# Reading a minibinder's interface with a PITH domain protein

The target is a PITH domain-containing protein from Agaricomycetes fungi. Its site combines acidic loops and a short, acid-rich helix with exposed nonpolar side chains.

Target sequence: MSTIHEGDKSLLEHLDIRQINCLNESEDHPLISILSSKSKNTGGSYLLSDADEQLLLNIPFNQTIKIRSLVIQSSNPAQAPKLVKIFINRPALGFEDVEDADESAAAQIIELTEEDTTNGNPLVLRFVRFQTVNSLHIFVSSNQGGEDETRIDAIDVLGVPIESV

Starting binder, 71 residues: MTLKELKKKKKFKTFEEILAFILSQIGDPEQYRFMAKKLYKKGLTQPKSEKFLKMVKKYLQSFEYVRRKRQ

Backbone model:
């Protein structure tokens, strides 16, 4: 019938650009600079953290989606995300809600490898937790090199949209 | 501990006690207590330093974002 990847596609075309937000982003290197084209960034833009290594990305969609995997890519291995906490459908999150969150609050907690972020390997998510997503929230808690700033060059969200009846 | 109880103390033993006293007179003390704890843990004690001000900005923007989303 079909392969395990049948139907999966980039869901970035469904981004709600007007509501995208990133807490602790650098003014010169905001999240919107890598998402505004509604496709995986291949240009020279990048997201950079400001005050410290942490970032909280708030990524809403214009329709409900099912997410199977996530791509988080960085061109600087030492500044690449390491510990990441993923939340869904929680539009009112701040750092005070996520810094000490465990799996009772987060949909998934992932420790990325340098290879994951350098090669842009799809991060396979826990399928049952990502069936009805209206907004995706990504908290980056630490980076690979213990650097003062965290850099993200590209993000992709892979899966299928859910049609309204 | 109430604000009256804090005002009666002759000295404070922790940064959180001092900050809680100041902020309970002005705004939401739990949010500022969270911020003060994070600043203290990072050793940021010089309020005119660039790092201190950036961290304050980070948390204040976080609090304002949450407030707007809850409206």
């Amino acid at each position: 019938m079909s392969t395990i990847h049948e139907g999966d596609k980039s869901l970035l075309e469904h981004l709600d650009i007007r509501q995208i937000n990133c807490l602790n982003e650098s003014e010169d290197h905001p999240l919107i600079s890598i998402l505004s084209s509604k496709s995986k960034n291949t240009g020279g833009s990048y997201l950079l953290s400001d005050a410290d290594e942490q970032l909280l990305l708030n990524i809403p969609f214009n329709q409900t989606i099912k997410i199977r995997s996530l791509v988080i890519q960085s061109s600087n291995p030492a500044q690449a995300p390491k510990l990441v906490k993923i939340f869904i459908n929680r539009p009112a999150l701040g750092f005070e809600d996520v810094e000490d969150a465990d799996e009772s609050a987060a949909a998934q907690i992932i420790e990325l490898t340098e290879e994951d972020t350098t090669n842009g390997n799809p991060l396979v998510l826990r399928f049952v937790r990502f069936q009805t997503v209206n907004s995706l929230h990504i908290f980056v808690s630490s980076n690979q090199g213990g650097e003062d700033e965290t850099r993200i060059d590209a993000i992709d969200v892979l899966g299928v949209p859910i049609e309204s009846v | 501990m109430t604000l009256k109880e804090l005002k009666k103390k002759k000295k404070f033993k922790t940064f959180e006690e001092i900050l809680a006293f100041i902020l309970s007179q002005i705004g939401d003390p739990e949010q500022y207590r969270f911020m003060a704890k994070k600043l203290y843990k990072k050793g940021l004690t010089q309020p005119k330093s660039e790092k201190f001000l950036k961290m304050v900005k980070k948390y204040l923007q976080s609090f304002e974002y949450v407030r707007r989303k809850r409206q």

All structures and binding outcomes here are computational estimates, and none has been measured. Each step makes a pair of substitutions in the binder, starting from the best design so far, and they are carried forward only if they improve on it.

## Around the target's Phe95

What do Phe34→Val and Arg70→Ile do to binding?

Result: They are predicted to weaken it. In binder helix 3, Phe34 lies against target Phe95, Glu96 and Glu99, whereas the smaller valine reaches only Glu96. In helix 4, Ile70 loses arginine's faint contact with target Asp97. Either loss could matter.

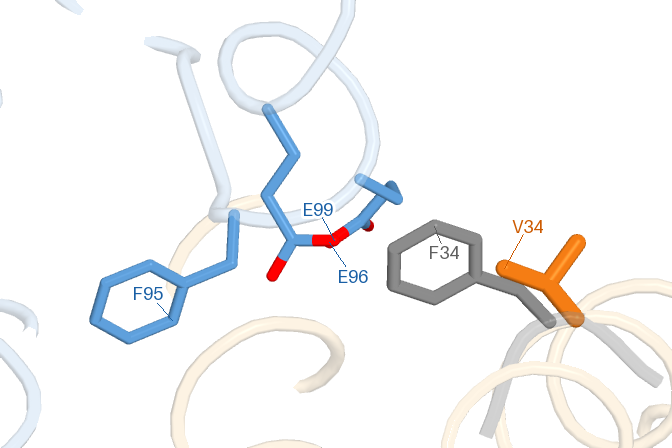
Phe34→Val beside target Phe95, Glu96 and Glu99, with the old side chain gray, the new one orange and target residues blue. These views use one predicted model apiece and draw its polar contacts as dashes; some don't hold up in repeat predictions, and the text doesn't count them.

Do Lys51→Val and Tyr59→Phe make this a weaker binder?

Result: No, predicted binding is about the same. These helix 4 changes remove hydrogen bonds to the target's Ala51 backbone and Glu99, though Phe59 still rests on target Phe95. A new hydrogen bond from binder Gln31 to target Glu96 may compensate.

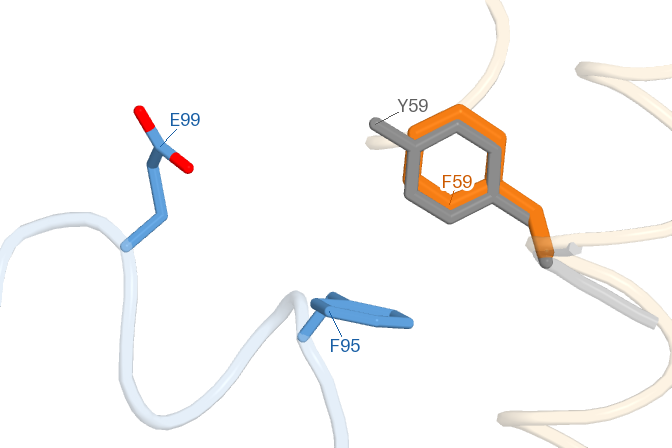
Tyr59→Phe with target Phe95 and Glu99.

Is the variant with Leu23→Lys and Tyr59→Asp an improvement?

Result: Yes, a predicted improvement, and both substitutions are kept. Binder position 23, in helix 2, has no lasting target contact either way, and Asp59 gives up tyrosine's contacts with target Phe95 and Glu99. The contacts do not explain the gain, but the tyrosine appears dispensable.

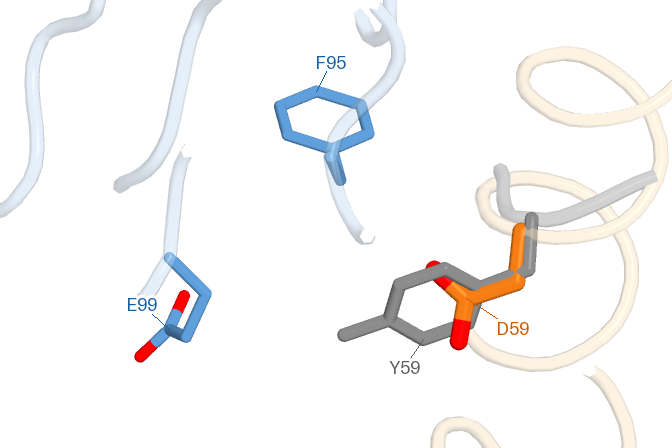
Tyr59→Asp with target Phe95 and Glu99.

## Along binder helix 4 and the neighboring helix 3

Do Lys54→Arg and Tyr65→His loosen the binder's hold?

Result: Yes, the modelled hold is reduced. Arg54 stays positive but loses the salt bridge to target Asp50. Tyr65 spans target Asn21, Leu23 and Asn58, hydrogen bonding to the last. The shorter histidine keeps only Leu23 of these and bonds to the target's Pro91 backbone instead.

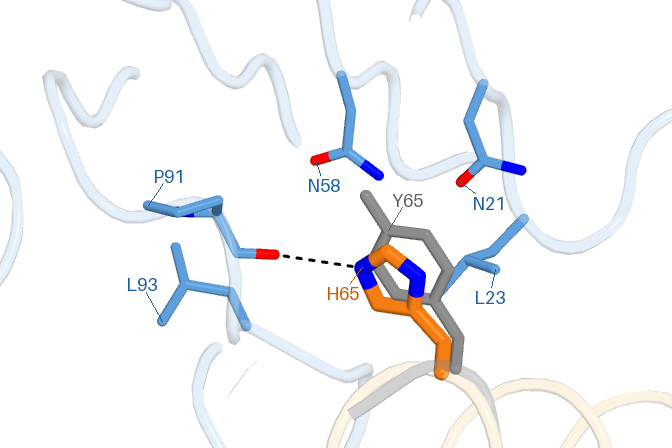
Tyr65→His with target Asn21, Leu23, Asn58, Pro91 and Leu93.

True or false: Glu30→Lys with Lys58→Phe boosts affinity.

Result: False; predicted affinity falls sharply, and no reliable bound arrangement emerges. Binder Glu30, in helix 3, has no stable target contact. Lys58, however, nestles among target Asn24, Ala51, Asp52 and Phe95, forming a salt bridge to Asp52 and a hydrogen bond to Gln54. Phenylalanine can form neither, a plausible cause.

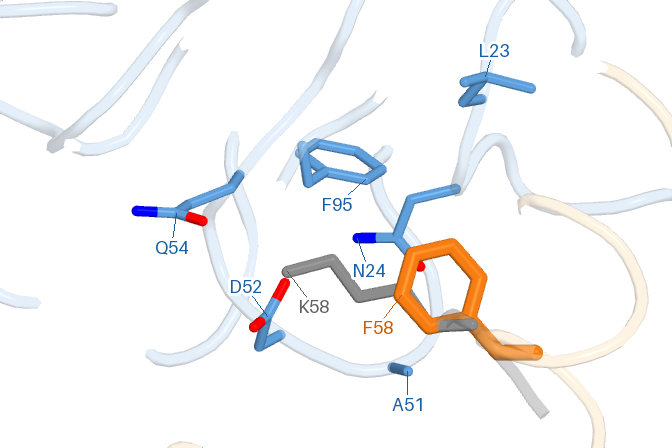
Lys58→Phe with target Asn24, Ala51, Asp52, Gln54 and Phe95.

With Glu30→Arg and Lys58→His, should we expect improvement?

Result: No, expect a decline. His58 hydrogen bonds to target Asp50 but abandons Asp52, Gln54 and Phe95, and binder Lys38 loses its salt bridge to target Glu99. Arg30 gains one to target Asp97. Position 58 seems to need lysine's reach and charge, though position 30 changes in both tests.

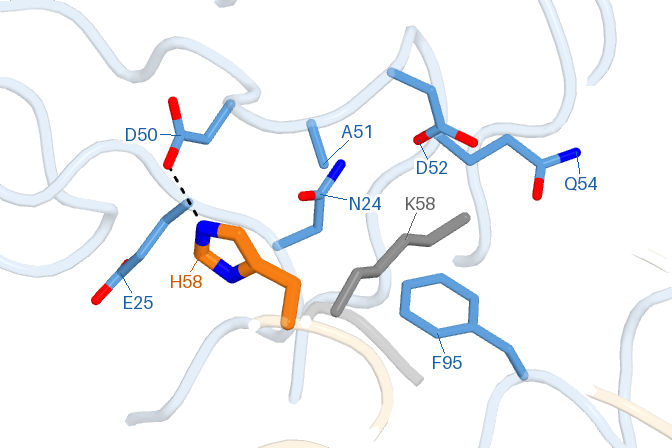
Lys58→His with target Asn24, Asp50, Ala51, Asp52, Gln54 and Phe95.

What do Glu30→Asp and Ser62→Tyr do to binding?

Result: They greatly weaken predicted binding, leaving its geometry uncertain. Position 30 keeps its charge. Binder Ser62 sits tightly against target Phe95 and hydrogen bonds to its backbone, so a bulky ring may not fit.

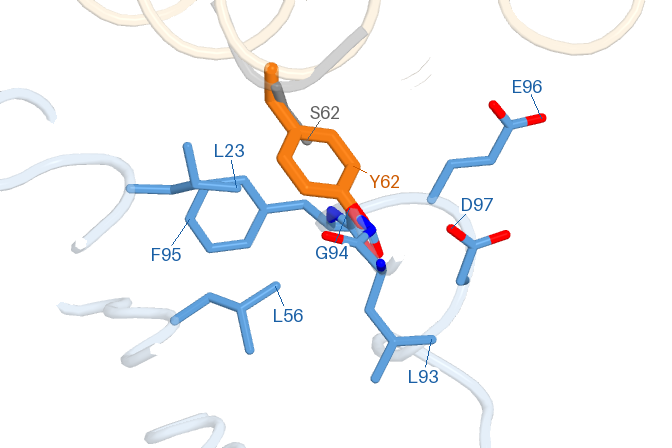
Ser62→Tyr, with the variant laid onto the earlier design's pose, near target Leu93, Gly94, Phe95 and Glu96.

Do Glu30→Asn and Gln31→Pro make this a weaker binder?

Result: Yes, far weaker in the prediction. Neither position holds the target before or after, so contacts offer no explanation. Proline may disturb helix 3, or Glu30 may matter indirectly.

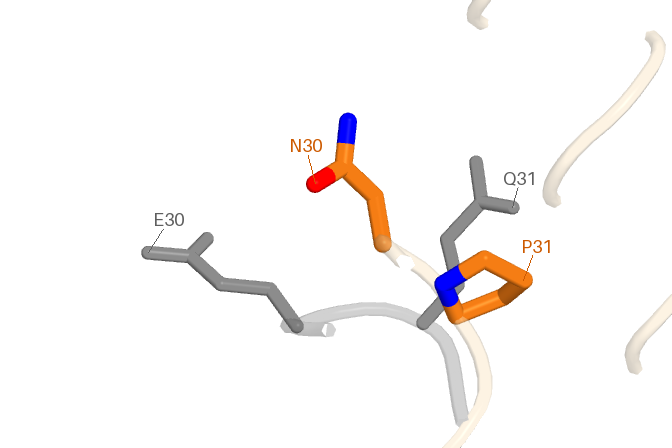
Glu30→Asn and Gln31→Pro, with the old binder laid onto the new pose and no target residue near enough to draw.

Is the variant with Lys54→His and Phe63→Tyr an improvement?

Result: No, it is a large predicted step backward. His54 replaces the salt bridge to target Asp50 with a hydrogen bond, and Tyr63 loses phenylalanine's packing on target Glu96. The binder shifts, and its Lys38 and Lys58 lose their salt bridges too, suggesting these contacts depend on one another.

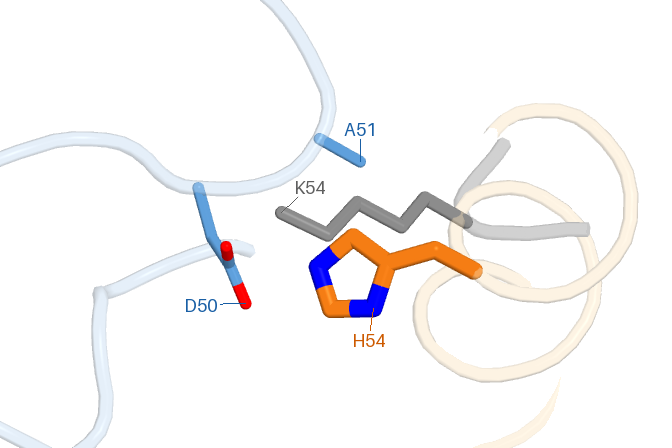
Lys54→His with target Asp50 and Ala51.

Do Lys69→Trp and Arg70→Ala loosen the hold?

Result: Yes, the computed hold slackens. At the end of helix 4, tryptophan covers target Pro91 and Ala92 just as lysine does, so its bulk finds no new partner. Ala70 loses a glancing contact with target Ala92. Removing positive charges near an acidic surface may be the cost.

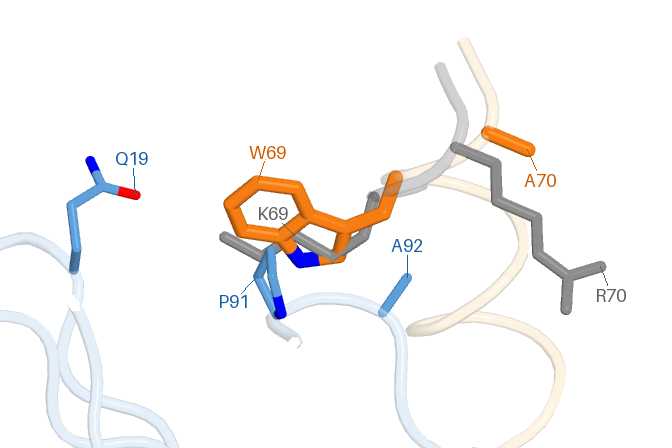
Lys69→Trp and Arg70→Ala with target Gln19, Pro91 and Ala92.

True or false: Lys38→Tyr with Tyr65→Lys boosts affinity.

Result: False; predicted affinity drops steeply, and the binder cannot be placed with confidence. Tyr38 cannot form lysine's salt bridge to target Glu99, while Lys65 lacks the ring that covers target Asn21, Leu23 and Asn58. Either could be responsible.

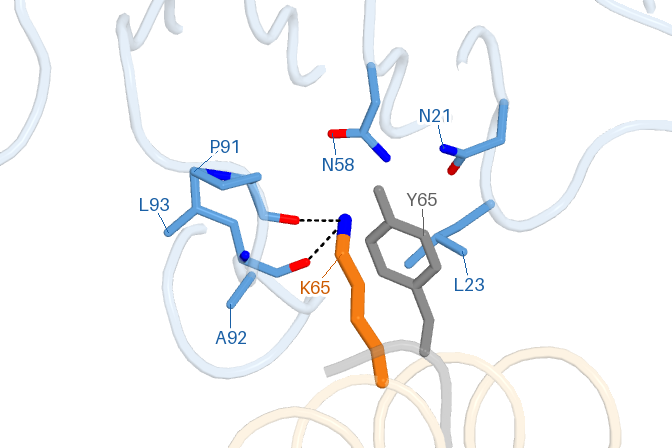
Tyr65→Lys with target Asn21, Leu23, Asn58 and Pro91.

## The acidic patches and the binder's scaffold

With Gln25→Leu and Met55→Val, should we expect improvement?

Result: Yes, improvement is expected, and both are carried forward. Binder position 25, in helix 2, stays clear of the target. Met55 leans on target Asp52, whereas Val55 only grazes target Ala51, and binder Arg70 gains a salt bridge to target Asp97. A smaller side chain may let helix 4 settle better, or leucine may steady helix 2.

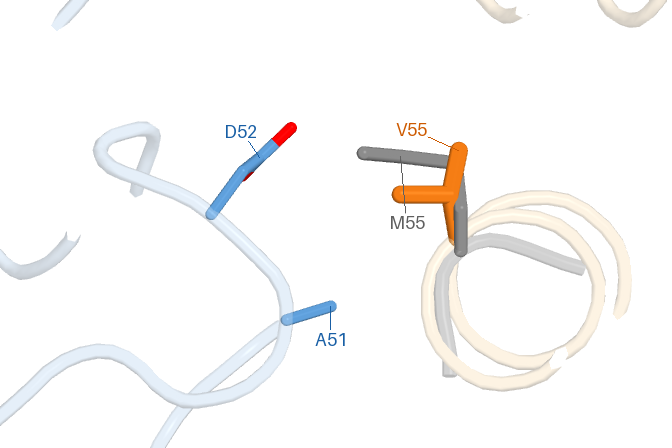
Met55→Val with target Ala51 and Asp52.

What do Gln31→Leu and Lys37→Arg do to binding?

Result: They severely weaken modelled binding, with no trustworthy placement on the target. In helix 3, Gln31 makes no persistent target contact and Lys37 only brushes target Asp100. Those contacts cannot explain so large a loss.

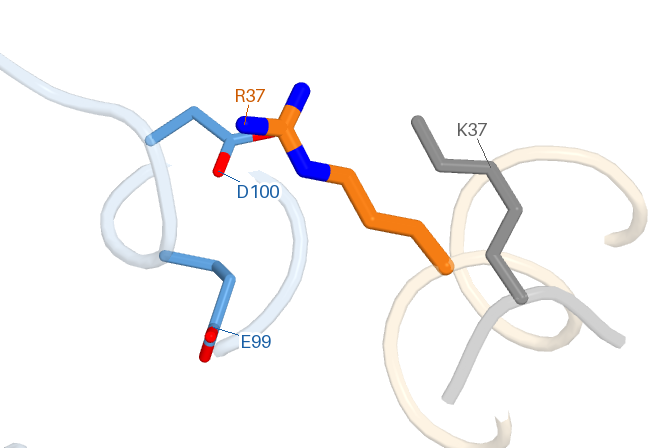
Lys37→Arg, with the variant laid onto the earlier design's pose, near target Glu99 and Asp100.

Do Lys54→Leu and Phe63→Tyr make this a weaker binder?

Result: Yes, it is predicted to be much weaker. Leu54 still touches target Ala51 but cannot pair with Asp50. Tyr63 again loses target Glu96, and binder Ser62 loses its hydrogen bond to that residue. Both large losses involving position 54 include Tyr63, so the added hydroxyl may share the blame.

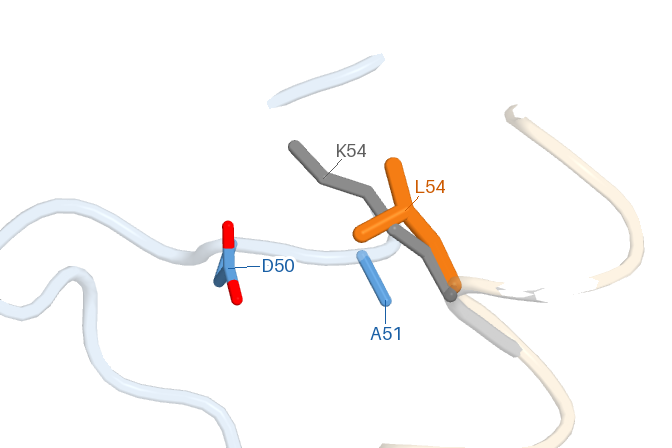
Lys54→Leu with target Asp50 and Ala51.

Is the variant with Glu5→Lys and Arg68→Lys an improvement?

Result: No, the prediction is far worse. These positions, in helices 1 and 4, have no regular target contact in either design, so the interface does not reveal why.

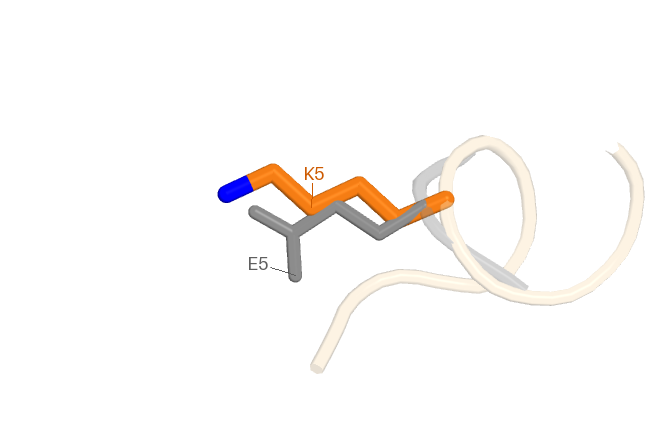
Glu5→Lys, with the old binder laid onto the new pose and no target residue within drawing range.

Do Thr14→Asn and Met35→Leu loosen the hold?

Result: No, the predicted hold is essentially unaffected. These fairly conservative changes, in a loop and in helix 3, neither make nor break a target contact, and they are not kept.

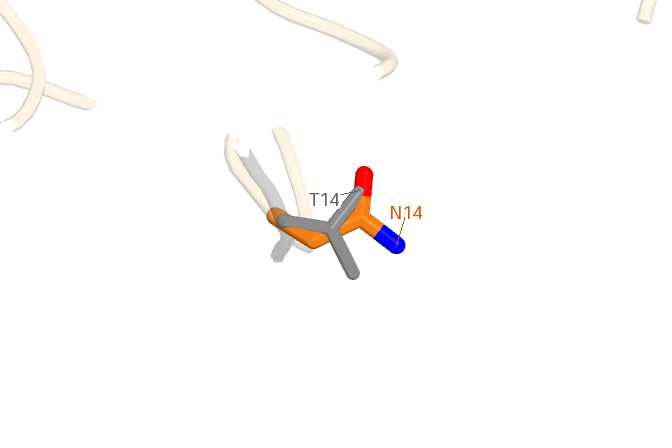
Thr14→Asn, with no target residue close enough to show.

True or false: Phe34→Leu with Val55→Tyr boosts affinity.

Result: False; computed affinity falls a long way. Leu34 loses target Phe95 and Glu99 and scarcely reaches Glu96. Tyr55 merely skims target Ala51 and Asp52, while binder Lys42 loses its contacts with target Asp52 and Glu53. Both the missing ring at 34 and the added bulk at 55 could contribute.

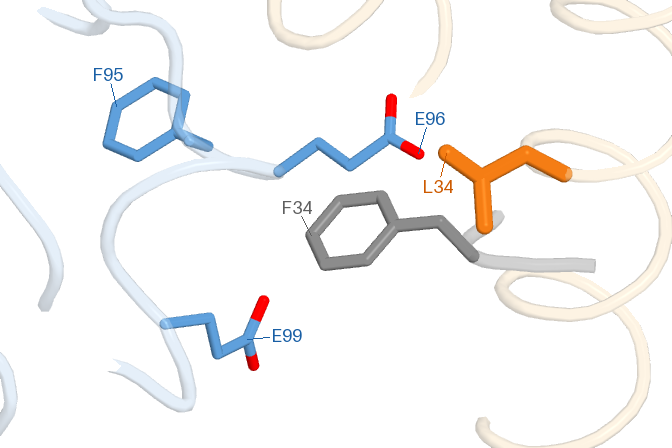
Phe34→Leu with target Phe95, Glu96 and Glu99.

## What the target wants

The best design overall carries Leu23→Lys, Gln25→Leu, Met55→Val and Tyr59→Asp. It is predicted to bind better than the start, with a confidently modelled interface.

Final binder: MTLKELKKKKKFKTFEEILAFIKSLIGDPEQYRFMAKKLYKKGLTQPKSEKFLKVVKKDLQSFEYVRRKRQ

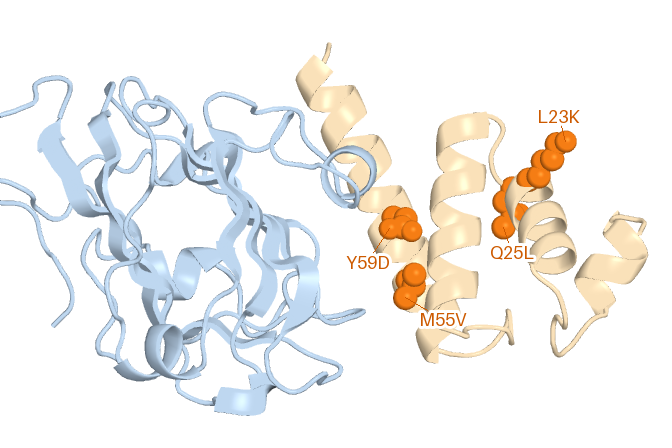
The final complex, with the target pale blue, the binder pale orange and side chains that differ from the start as orange spheres.

Because substitutions come in pairs, preferences at single positions remain inferences. The predictions favor positive side chains facing the target's acids: binder Lys38 at Glu99, Lys42 at Asp52 and Glu53, Lys54 at Asp50, Lys58 at Asp52, and Arg70 at Asp97. Shape seems to matter alongside charge, since arginine at 54 loses the salt bridge.

They also favor binder Phe34 over target Phe95, binder Phe63 against target Glu96, and binder Tyr65 across target Asn21, Leu23 and Asn58. A small, hydrogen-bonding serine suits position 62, compact valine suits 55, and 59 needs no ring.

The predictions argue against removing the rings at 34 and 65, adding a hydroxyl at 63, or putting large aromatics at 38, 55, 58 and 62. They also suggest caution at binder positions 5, 30, 31 and 68, where variants fare poorly even though the original residues lack lasting target contacts.